Reshaping a helical minibinder against a bAvd-like protein

The target was a bAvd-like domain-containing protein from the candidate phyla of bacteria. Its site was a helical surface where aromatic and leucine side chains lay among charged and polar ones.

The target sequence was: MQNEIPLFQKTYDFYKLFYLYIDHFPKKSREVLGQKIEQIILELLEAISRASYANQTEKIKDLKLASTKLDFLKTLIRLTHELKVIDQKKYLNLETNLQEIGKMLGGWIRSLKA

The starting binder, 71 residues long, was: SAEDEAEALLAELIPIAKVLGRYGRQQLFFRFILYLRKVLGGGSKAPRKIVKKVIKADDEIEEAAKAAEQQ

Predicted starting complex, target first:
């Protein structure tokens, strides 16, 4: 219930952090991979925001969508590291934040199933 | 131009953002970023420069809010 504000804020801060890193992507990677990652972060934020206002049935649906977006986002962030687009320090910083977002999201989903 | 209009709109939103709490400001700027991508195209084009300005404005407002709390 009170988890939606911290989850949105953490995810929004992640978007800002990613935008800081995208400046250092090679141009081609920024235009293809970076753009896709940005799109998915914004879709994740949208799903979280919609869940905040939804009734319980629609709230679970929006949070499951957010979980799917988060899983794909984790995959793409890992790919940026595997392709050497970001270094290990930047990758660990992003990955740590994504794991915290996942814990918040999972906790919210569990609270609705009680 | 659409880019000039978007920058003017950002300037109009900043006073509003300053009177919102952190969550409200984040929601406002998030929705403005969605607007930018819709009207100017996504990703690496002209919206990127304006999105960086949004992030800078958000950071400056946050820092000003922290300074006020320390007083």
């Amino acid at each position: 219930m009170q988890n939606e504000i911290p989850l949105f804020q953490k995810t929004y801060d992640f978007y800002k952090l990613f935008y800081l890193y995208i400046d250092h992507f090679p141009k081609k990677s920024r235009e293809v991979l970076g753009q896709k990652i940005e799109q998915i972060i914004l879709e994740l934020l949208e799903a979280i925001s919609r869940a905040s206002y939804a009734n319980q049935t629609e709230k679970i649906k929006d949070l499951k969508l957010a979980s799917t977006k988060l899983d794909f986002l984790k995959t793409l962030i890992r790919l940026t590291h595997e392709l050497k687009v970001i270094d290990q320090k930047k990758y660990l910083n992003l990955e740590t934040n994504l794991q915290e977002i996942g814990k918040m999201l999972g906790g919210w989903i569990r609270s609705l199933k009680a | 131009s659409a880019e000039d209009e978007a920058e003017a709109l950002l300037a109009e939103l900043i006073p509003i953002a300053k009177v919102l709490g952190r969550y409200g400001r984040q929601q406002l700027f998030f929705r403005f970023i969605l607007y930018l991508r819709k009207v100017l195209g996504g990703g690496s084009k002209a919206p990127r420069k304006i999105v960086k300005k949004v992030i800078k404005a958000d950071d400056e407002i946050e820092e000003a809010a922290k300074a006020a709390e320390q007083q």

Every structure and every change in binding here was a computer prediction, and none came from an experiment.

At the start, the binder's second helix lay across target F8, Y12, L42 and L45, while its third helix ran past target Y15, K16 and Y19. Each round made one or more substitutions in the best design so far, which I'll call the template, and compared the result with it.

The first round was Y23V, in helix 2, where the tyrosine rested against target I5, F8 and Q9. The variant ranked worse and was set aside. Valine only grazed target I5 and Q9, and binder R48 lost its contact with target Y19. The short side chain probably could not cover the surface that the ring had reached.

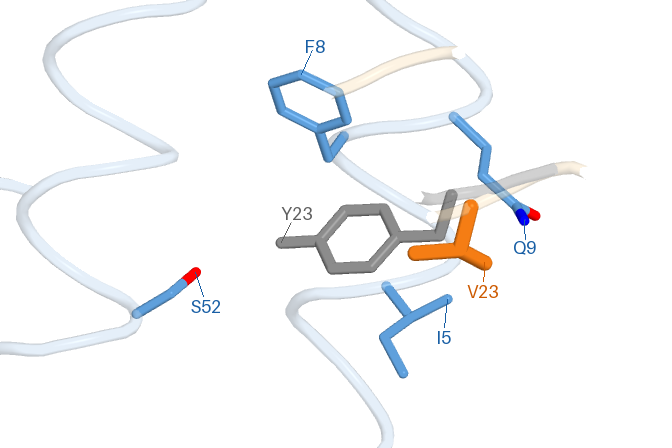
Binder Y23V beside target I5, F8, Q9 and S52, with the old side chain gray, the new one orange and target residues blue. Only one of the repeated predictions is pictured each time, with dashes for its possible hydrogen bonds; the text follows the consensus of the predictions, so the two can differ.

Round two combined F30R+G43H+R48Q. Binder F30 sat among target F8, Y12, L42, L45 and E46, loop residue G43 brushed target Q35, and binder R48 lay against target Y19 and R30. Computed binding went down sharply, and the template stayed. The variant could not be placed reliably on the target. A charge in the largely nonpolar seat of F30 was a plausible cause, though any of the three substitutions could have contributed.

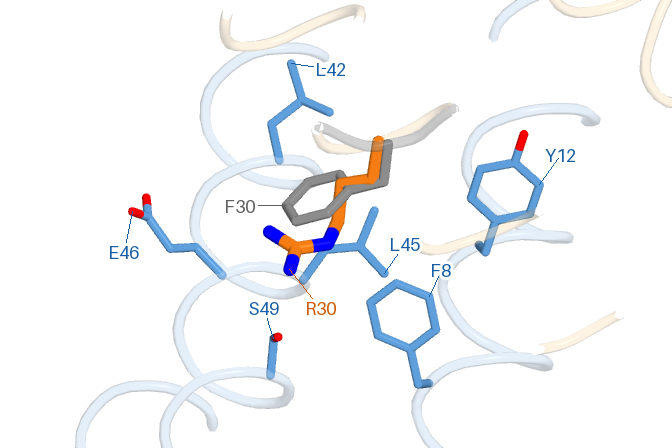
Binder F30R, overlaid on the template's pose, among target F8, Y12, L42, L45 and E46.

Round three was L36A+G42P. Binder L36, in helix 2, had no lasting contact with the target, and G42, in the loop, just reached target Q35. The pair outperformed the template in silico and replaced it. Alanine stayed clear of the target and proline still only skimmed Q35, so the contacts did not explain the gain. Proline restricts the backbone and may have steadied the loop, but it was never tried alone.

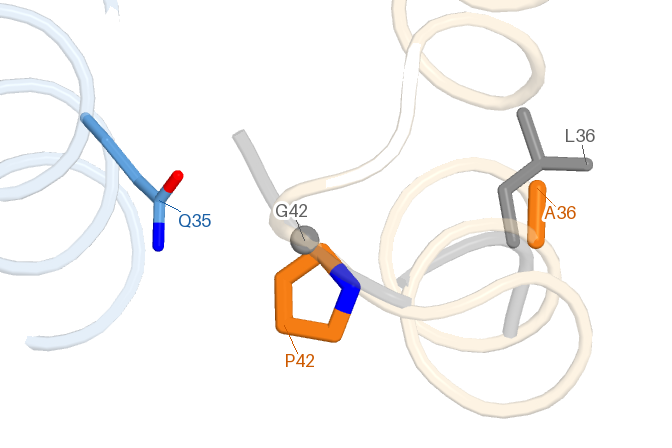
Binder G42P and L36A, shown with target Q35.

Round four made A6N in helix 1, at an alanine that did not engage the target. This was a better predicted binder, and N6 was carried forward. Asparagine made no steady target contact either, so the interface offered no explanation.

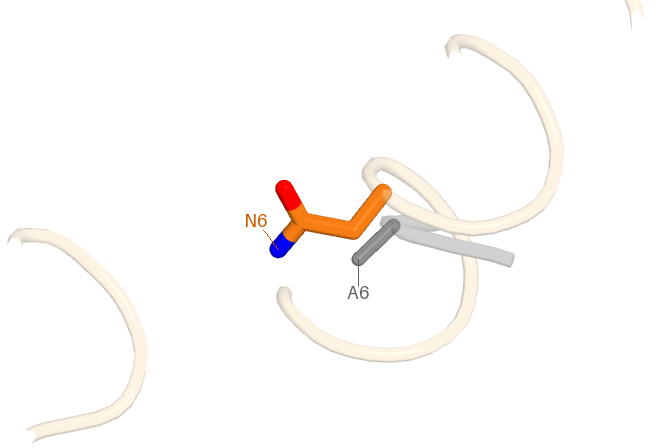
Binder A6N, with no target residue near enough to be drawn.

In round five the substitution was R48K. In this template, the helix 3 arginine lay against target R30, although both were positively charged. The variant ranked far worse, with no dependable binding pose, and was dropped. Since lysine kept the charge, arginine's shape probably mattered. Its flat guanidinium group spreads the charge and can stack against another arginine, which lysine's compact amino group cannot do in the same way.

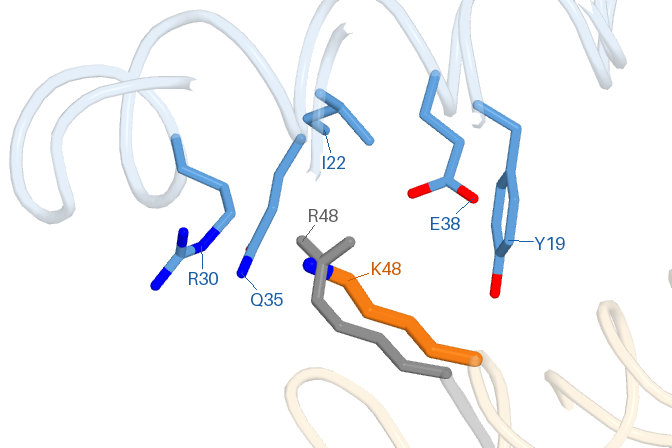
Binder R48K near target Y19, I22, R30, Q35 and E38.

Round six paired Q27I+V51F. Binder Q27 leaned on target F8, and V51, in helix 3, nestled against target Y15 and Y19. The result was a much poorer predicted binder, and neither substitution was kept. Both new side chains retained those partners, and binder Y23 regained a contact with target Q9, so the contacts gave no clear cause. Phenylalanine may have been too bulky beside the tyrosines, isoleucine may have been a poor replacement for a polar glutamine, or both.

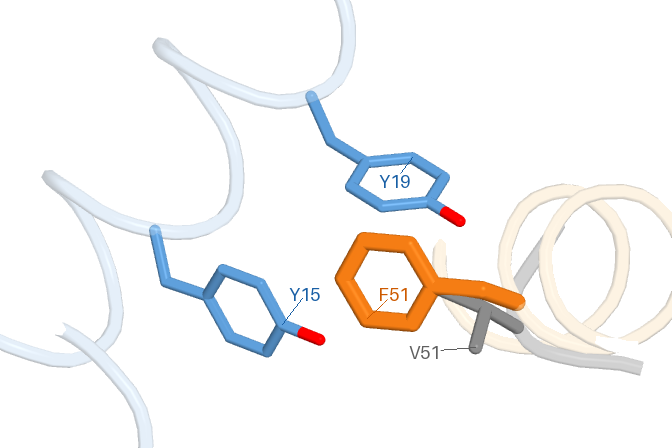
Binder V51F beside target Y15 and Y19.

Round seven tried V54T, at a helix 3 valine with no regular partner on the target. Computed binding fell steeply, leaving the template in place. No trustworthy pose emerged to show why. Threonine is close to valine in shape but replaces a methyl with a hydroxyl, which might have weakened the binder's own packing in this background.

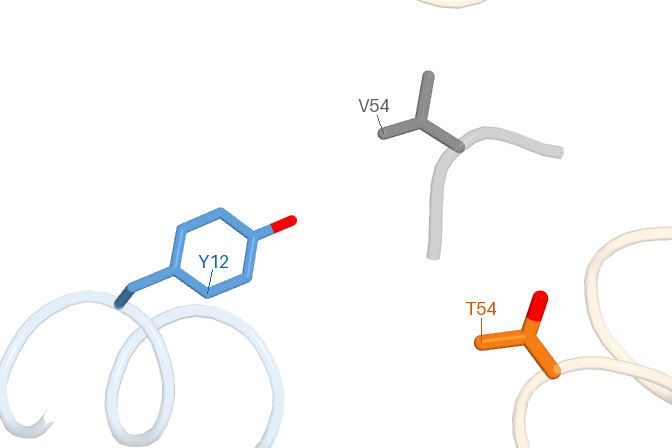
Binder V54T, overlaid on the template's pose, with target Y12.

Round eight was F30E, at the phenylalanine then lodged against target F8, L42, L45 and E46. It underperformed badly in silico and was discarded. Again the binder found no convincing position. Glutamate probably gave up the ring's hydrophobic packing while bringing a negative charge close to target E46, a reading consistent with the earlier variant that put arginine here.

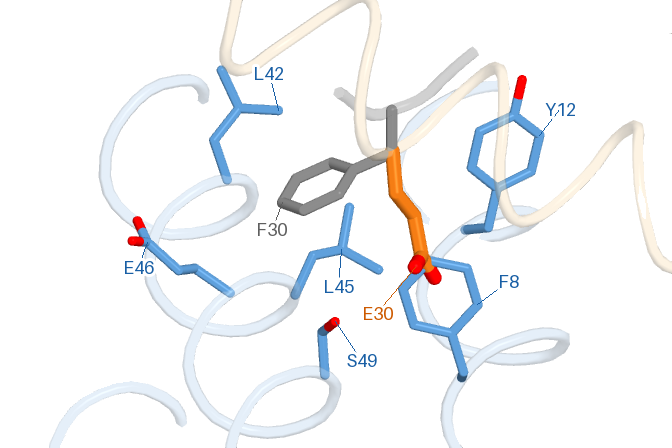
Binder F30E, overlaid on the template's pose, among target F8, Y12, L42, L45 and E46.

Round nine brought V51I+V54T. Binder V51 touched target Y15 and Y19, while V54 had no steady contact. This variant ranked better and became the template. Isoleucine kept both tyrosines as partners, and threonine remained off the interface.

V54T alone had ranked far worse on the very same template, so adding V51I made the difference. Its extra carbon may have filled the space beside the tyrosines more snugly, or made up for packing lost one helical turn away. Whether threonine contributed anything remained unknown, because V51I was not tried alone.

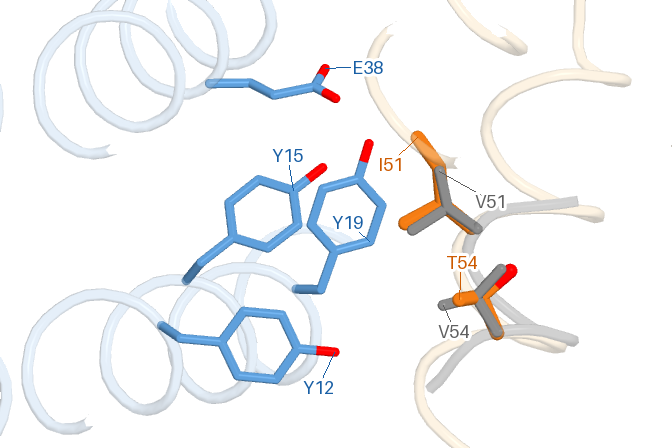
Binder V51I and V54T with target Y12, Y15, Y19 and E38.

Round ten was Q27L, at the glutamine resting on target F8. Computed binding dropped a long way, so glutamine stayed. Leucine still met target F8, but neighboring binder Q26 lost its contact with that ring, while binder D58 gained a hydrogen bond to target Y12. A branched, nonpolar side chain may have altered how helix 2 sat. An aromatic neighbor was evidently not enough to make this a good place for leucine.

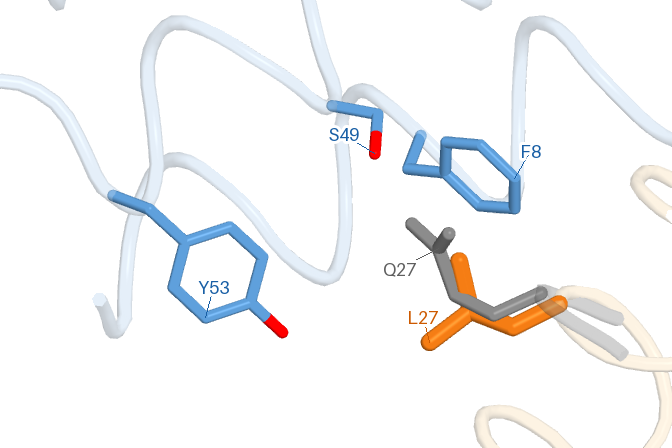
Binder Q27L near target F8, S49 and Y53.

Round eleven used Q27L+K66E, changing that same glutamine on target F8 and a helix 3 lysine with no steady contact. It ranked far below the template and was not kept. The shifts of the previous round recurred, and binder D58 also stopped packing against target Y12, despite hydrogen bonding to it. Reversing a charge away from the interface apparently did little to offset the leucine.

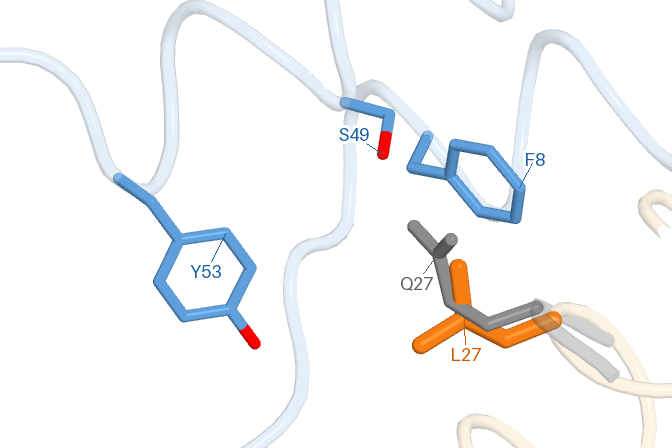
Binder Q27L from the Q27L+K66E variant, with target F8, S49 and Y53.

Round twelve was Q27L+D59N. Binder Q27 again began on target F8, and D59 formed a salt bridge with target K16. The variant underperformed in silico, and the template held. Leucine stayed on target F8, and asparagine hydrogen bonded to target K16. Binder I33 picked up target L42 and binder D58 bonded to target Y12, while binder Q26 and I51 lost target F8 and Y15, respectively. The setback was milder than with Q27L alone, which suggested that D59N partly compensated.

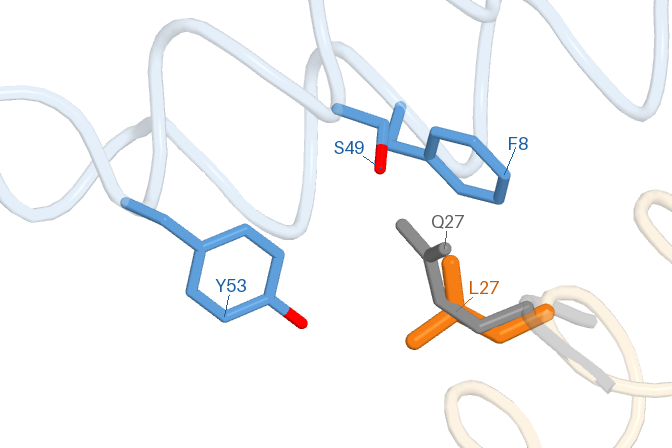
Binder Q27L from the Q27L+D59N variant, with target F8, S49 and Y53.

Round thirteen combined Q27F+F30M+I55L. Binder Q27 touched target F8, F30 touched target F8, L42, L45 and E46, and I55 lay on target K16 and Y19. This was a far poorer predicted binder and went no further. The new F27 reached target F8 and S49, methionine kept only target F8 and L45, and L55 exchanged target K16 for Y15. Among other shifts, binder R31 lost its hydrogen bond to target S49. Thinner packing at position 30 was one likely cost, but the effects could not be separated.

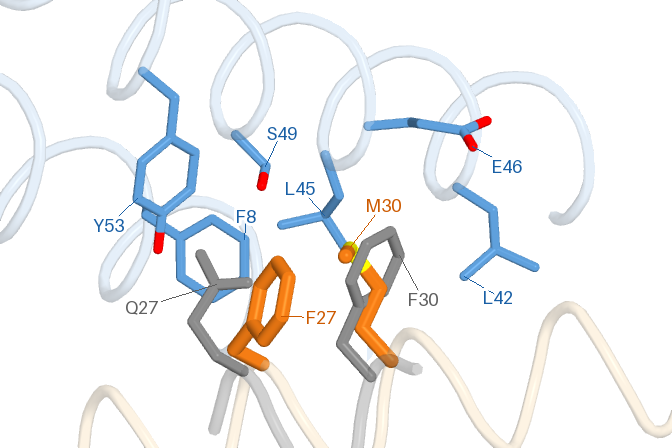
Binder F30M and Q27F with target F8, L42, L45, E46, S49 and Y53.

Round fourteen was R48K+D58L. Binder R48 now lay against target Y19 and R30 and formed a salt bridge with target D23, while D58 touched target Y12 and paired with target K16. Computed binding went down heavily, and both substitutions were dropped. There was no reliable pose to inspect. R48K had already been costly in an earlier template, so any added penalty from losing the salt bridge of D58 was uncertain.

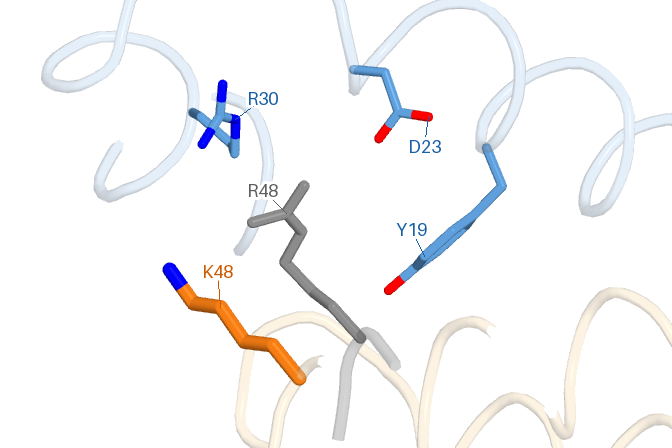
Binder R48K, overlaid on the template's pose, with target Y19, D23 and R30.

Round fifteen made V19K, at a helix 1 valine without a steady target contact. The variant ranked about level with the template, which was retained. Lysine found no partner on the target, and binder Q26 gained a hydrogen bond to target Q9 while losing touch with target F8. The position seemed to tolerate a charge without benefiting from it.

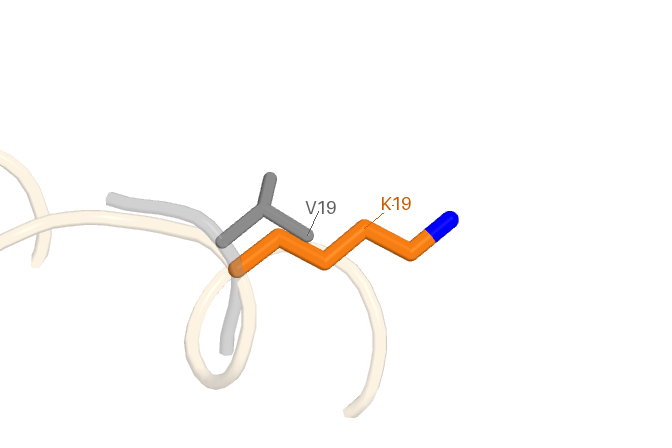
Binder V19K, with no target residue near enough to be drawn.

Round sixteen was E12K+P47S+D59N. Neither E12, in helix 1, nor P47, in helix 3, had a steady target contact, while D59 held its salt bridge with target K16. Computed binding went up, and all three were kept. K12 stayed off the target, serine lightly touched target Y19, and asparagine hydrogen bonded to target K16. Binder I33 gained target L42, D58 gained a hydrogen bond to target Y12, and Q26 lost target F8. A neutral amide may have sufficed at position 59 because binder D58 still supplied a charge for target K16. That agreed with round twelve, although no single substitution could take the credit here.

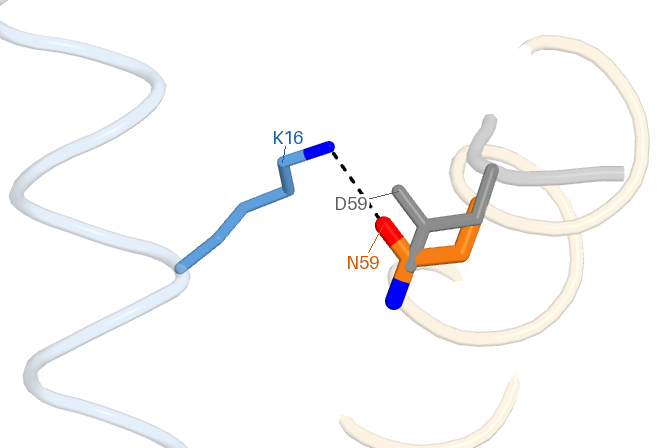
Binder D59N beside target K16.

That variant was the best design overall, and a far better predicted binder than the start. It carried A6N+E12K+L36A+G42P+P47S+V51I+V54T+D59N.

Its sequence was: SAEDENEALLAKLIPIAKVLGRYGRQQLFFRFILYARKVLGPGSKASRKIIKKTIKADNEIEEAAKAAEQQ

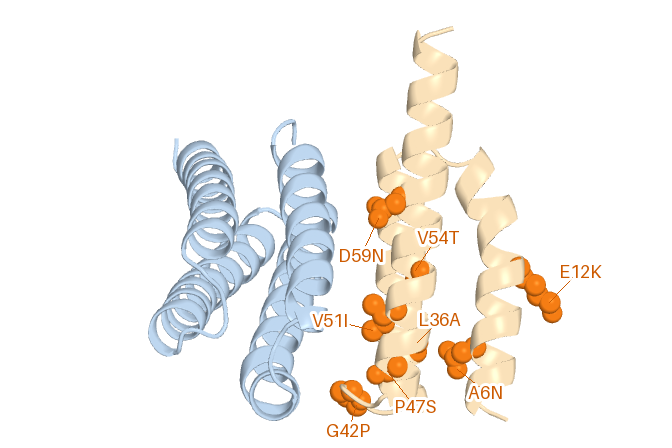
The final complex, with the target pale blue, the binder pale orange and the side chains that differ from the start as orange spheres.

So what did this target want from a binder? On helix 2, the predictions favored phenylalanine at position 30, seated among target F8, Y12, L42 and L45, with tyrosine at 23 reaching target I5 and F8, and glutamine at 27. On helix 3, they favored arginine at 48 beside target R30 and a medium-sized aliphatic side chain at 51 against target Y15 and Y19, specifically isoleucine when position 54 was threonine. The best design also had I55 on target K16 and Y19, with D58 and N59 sharing that lysine. Salt bridges from binder R22, R31, R37 and K52 to target D13, E46, E38 and D23, respectively, were present too, though those positions were never varied.

The predictions disfavored a charge at binder position 30, valine at 23, lysine at 48 and V54T on its own. Every variant with a hydrophobic residue at 27 ranked worse, although only leucine was tried alone, and a bulky ring at 51 remained suspect. What they favored was keeping the binder's aromatic contacts intact while making modest changes around and away from them, each judged together with its neighbors.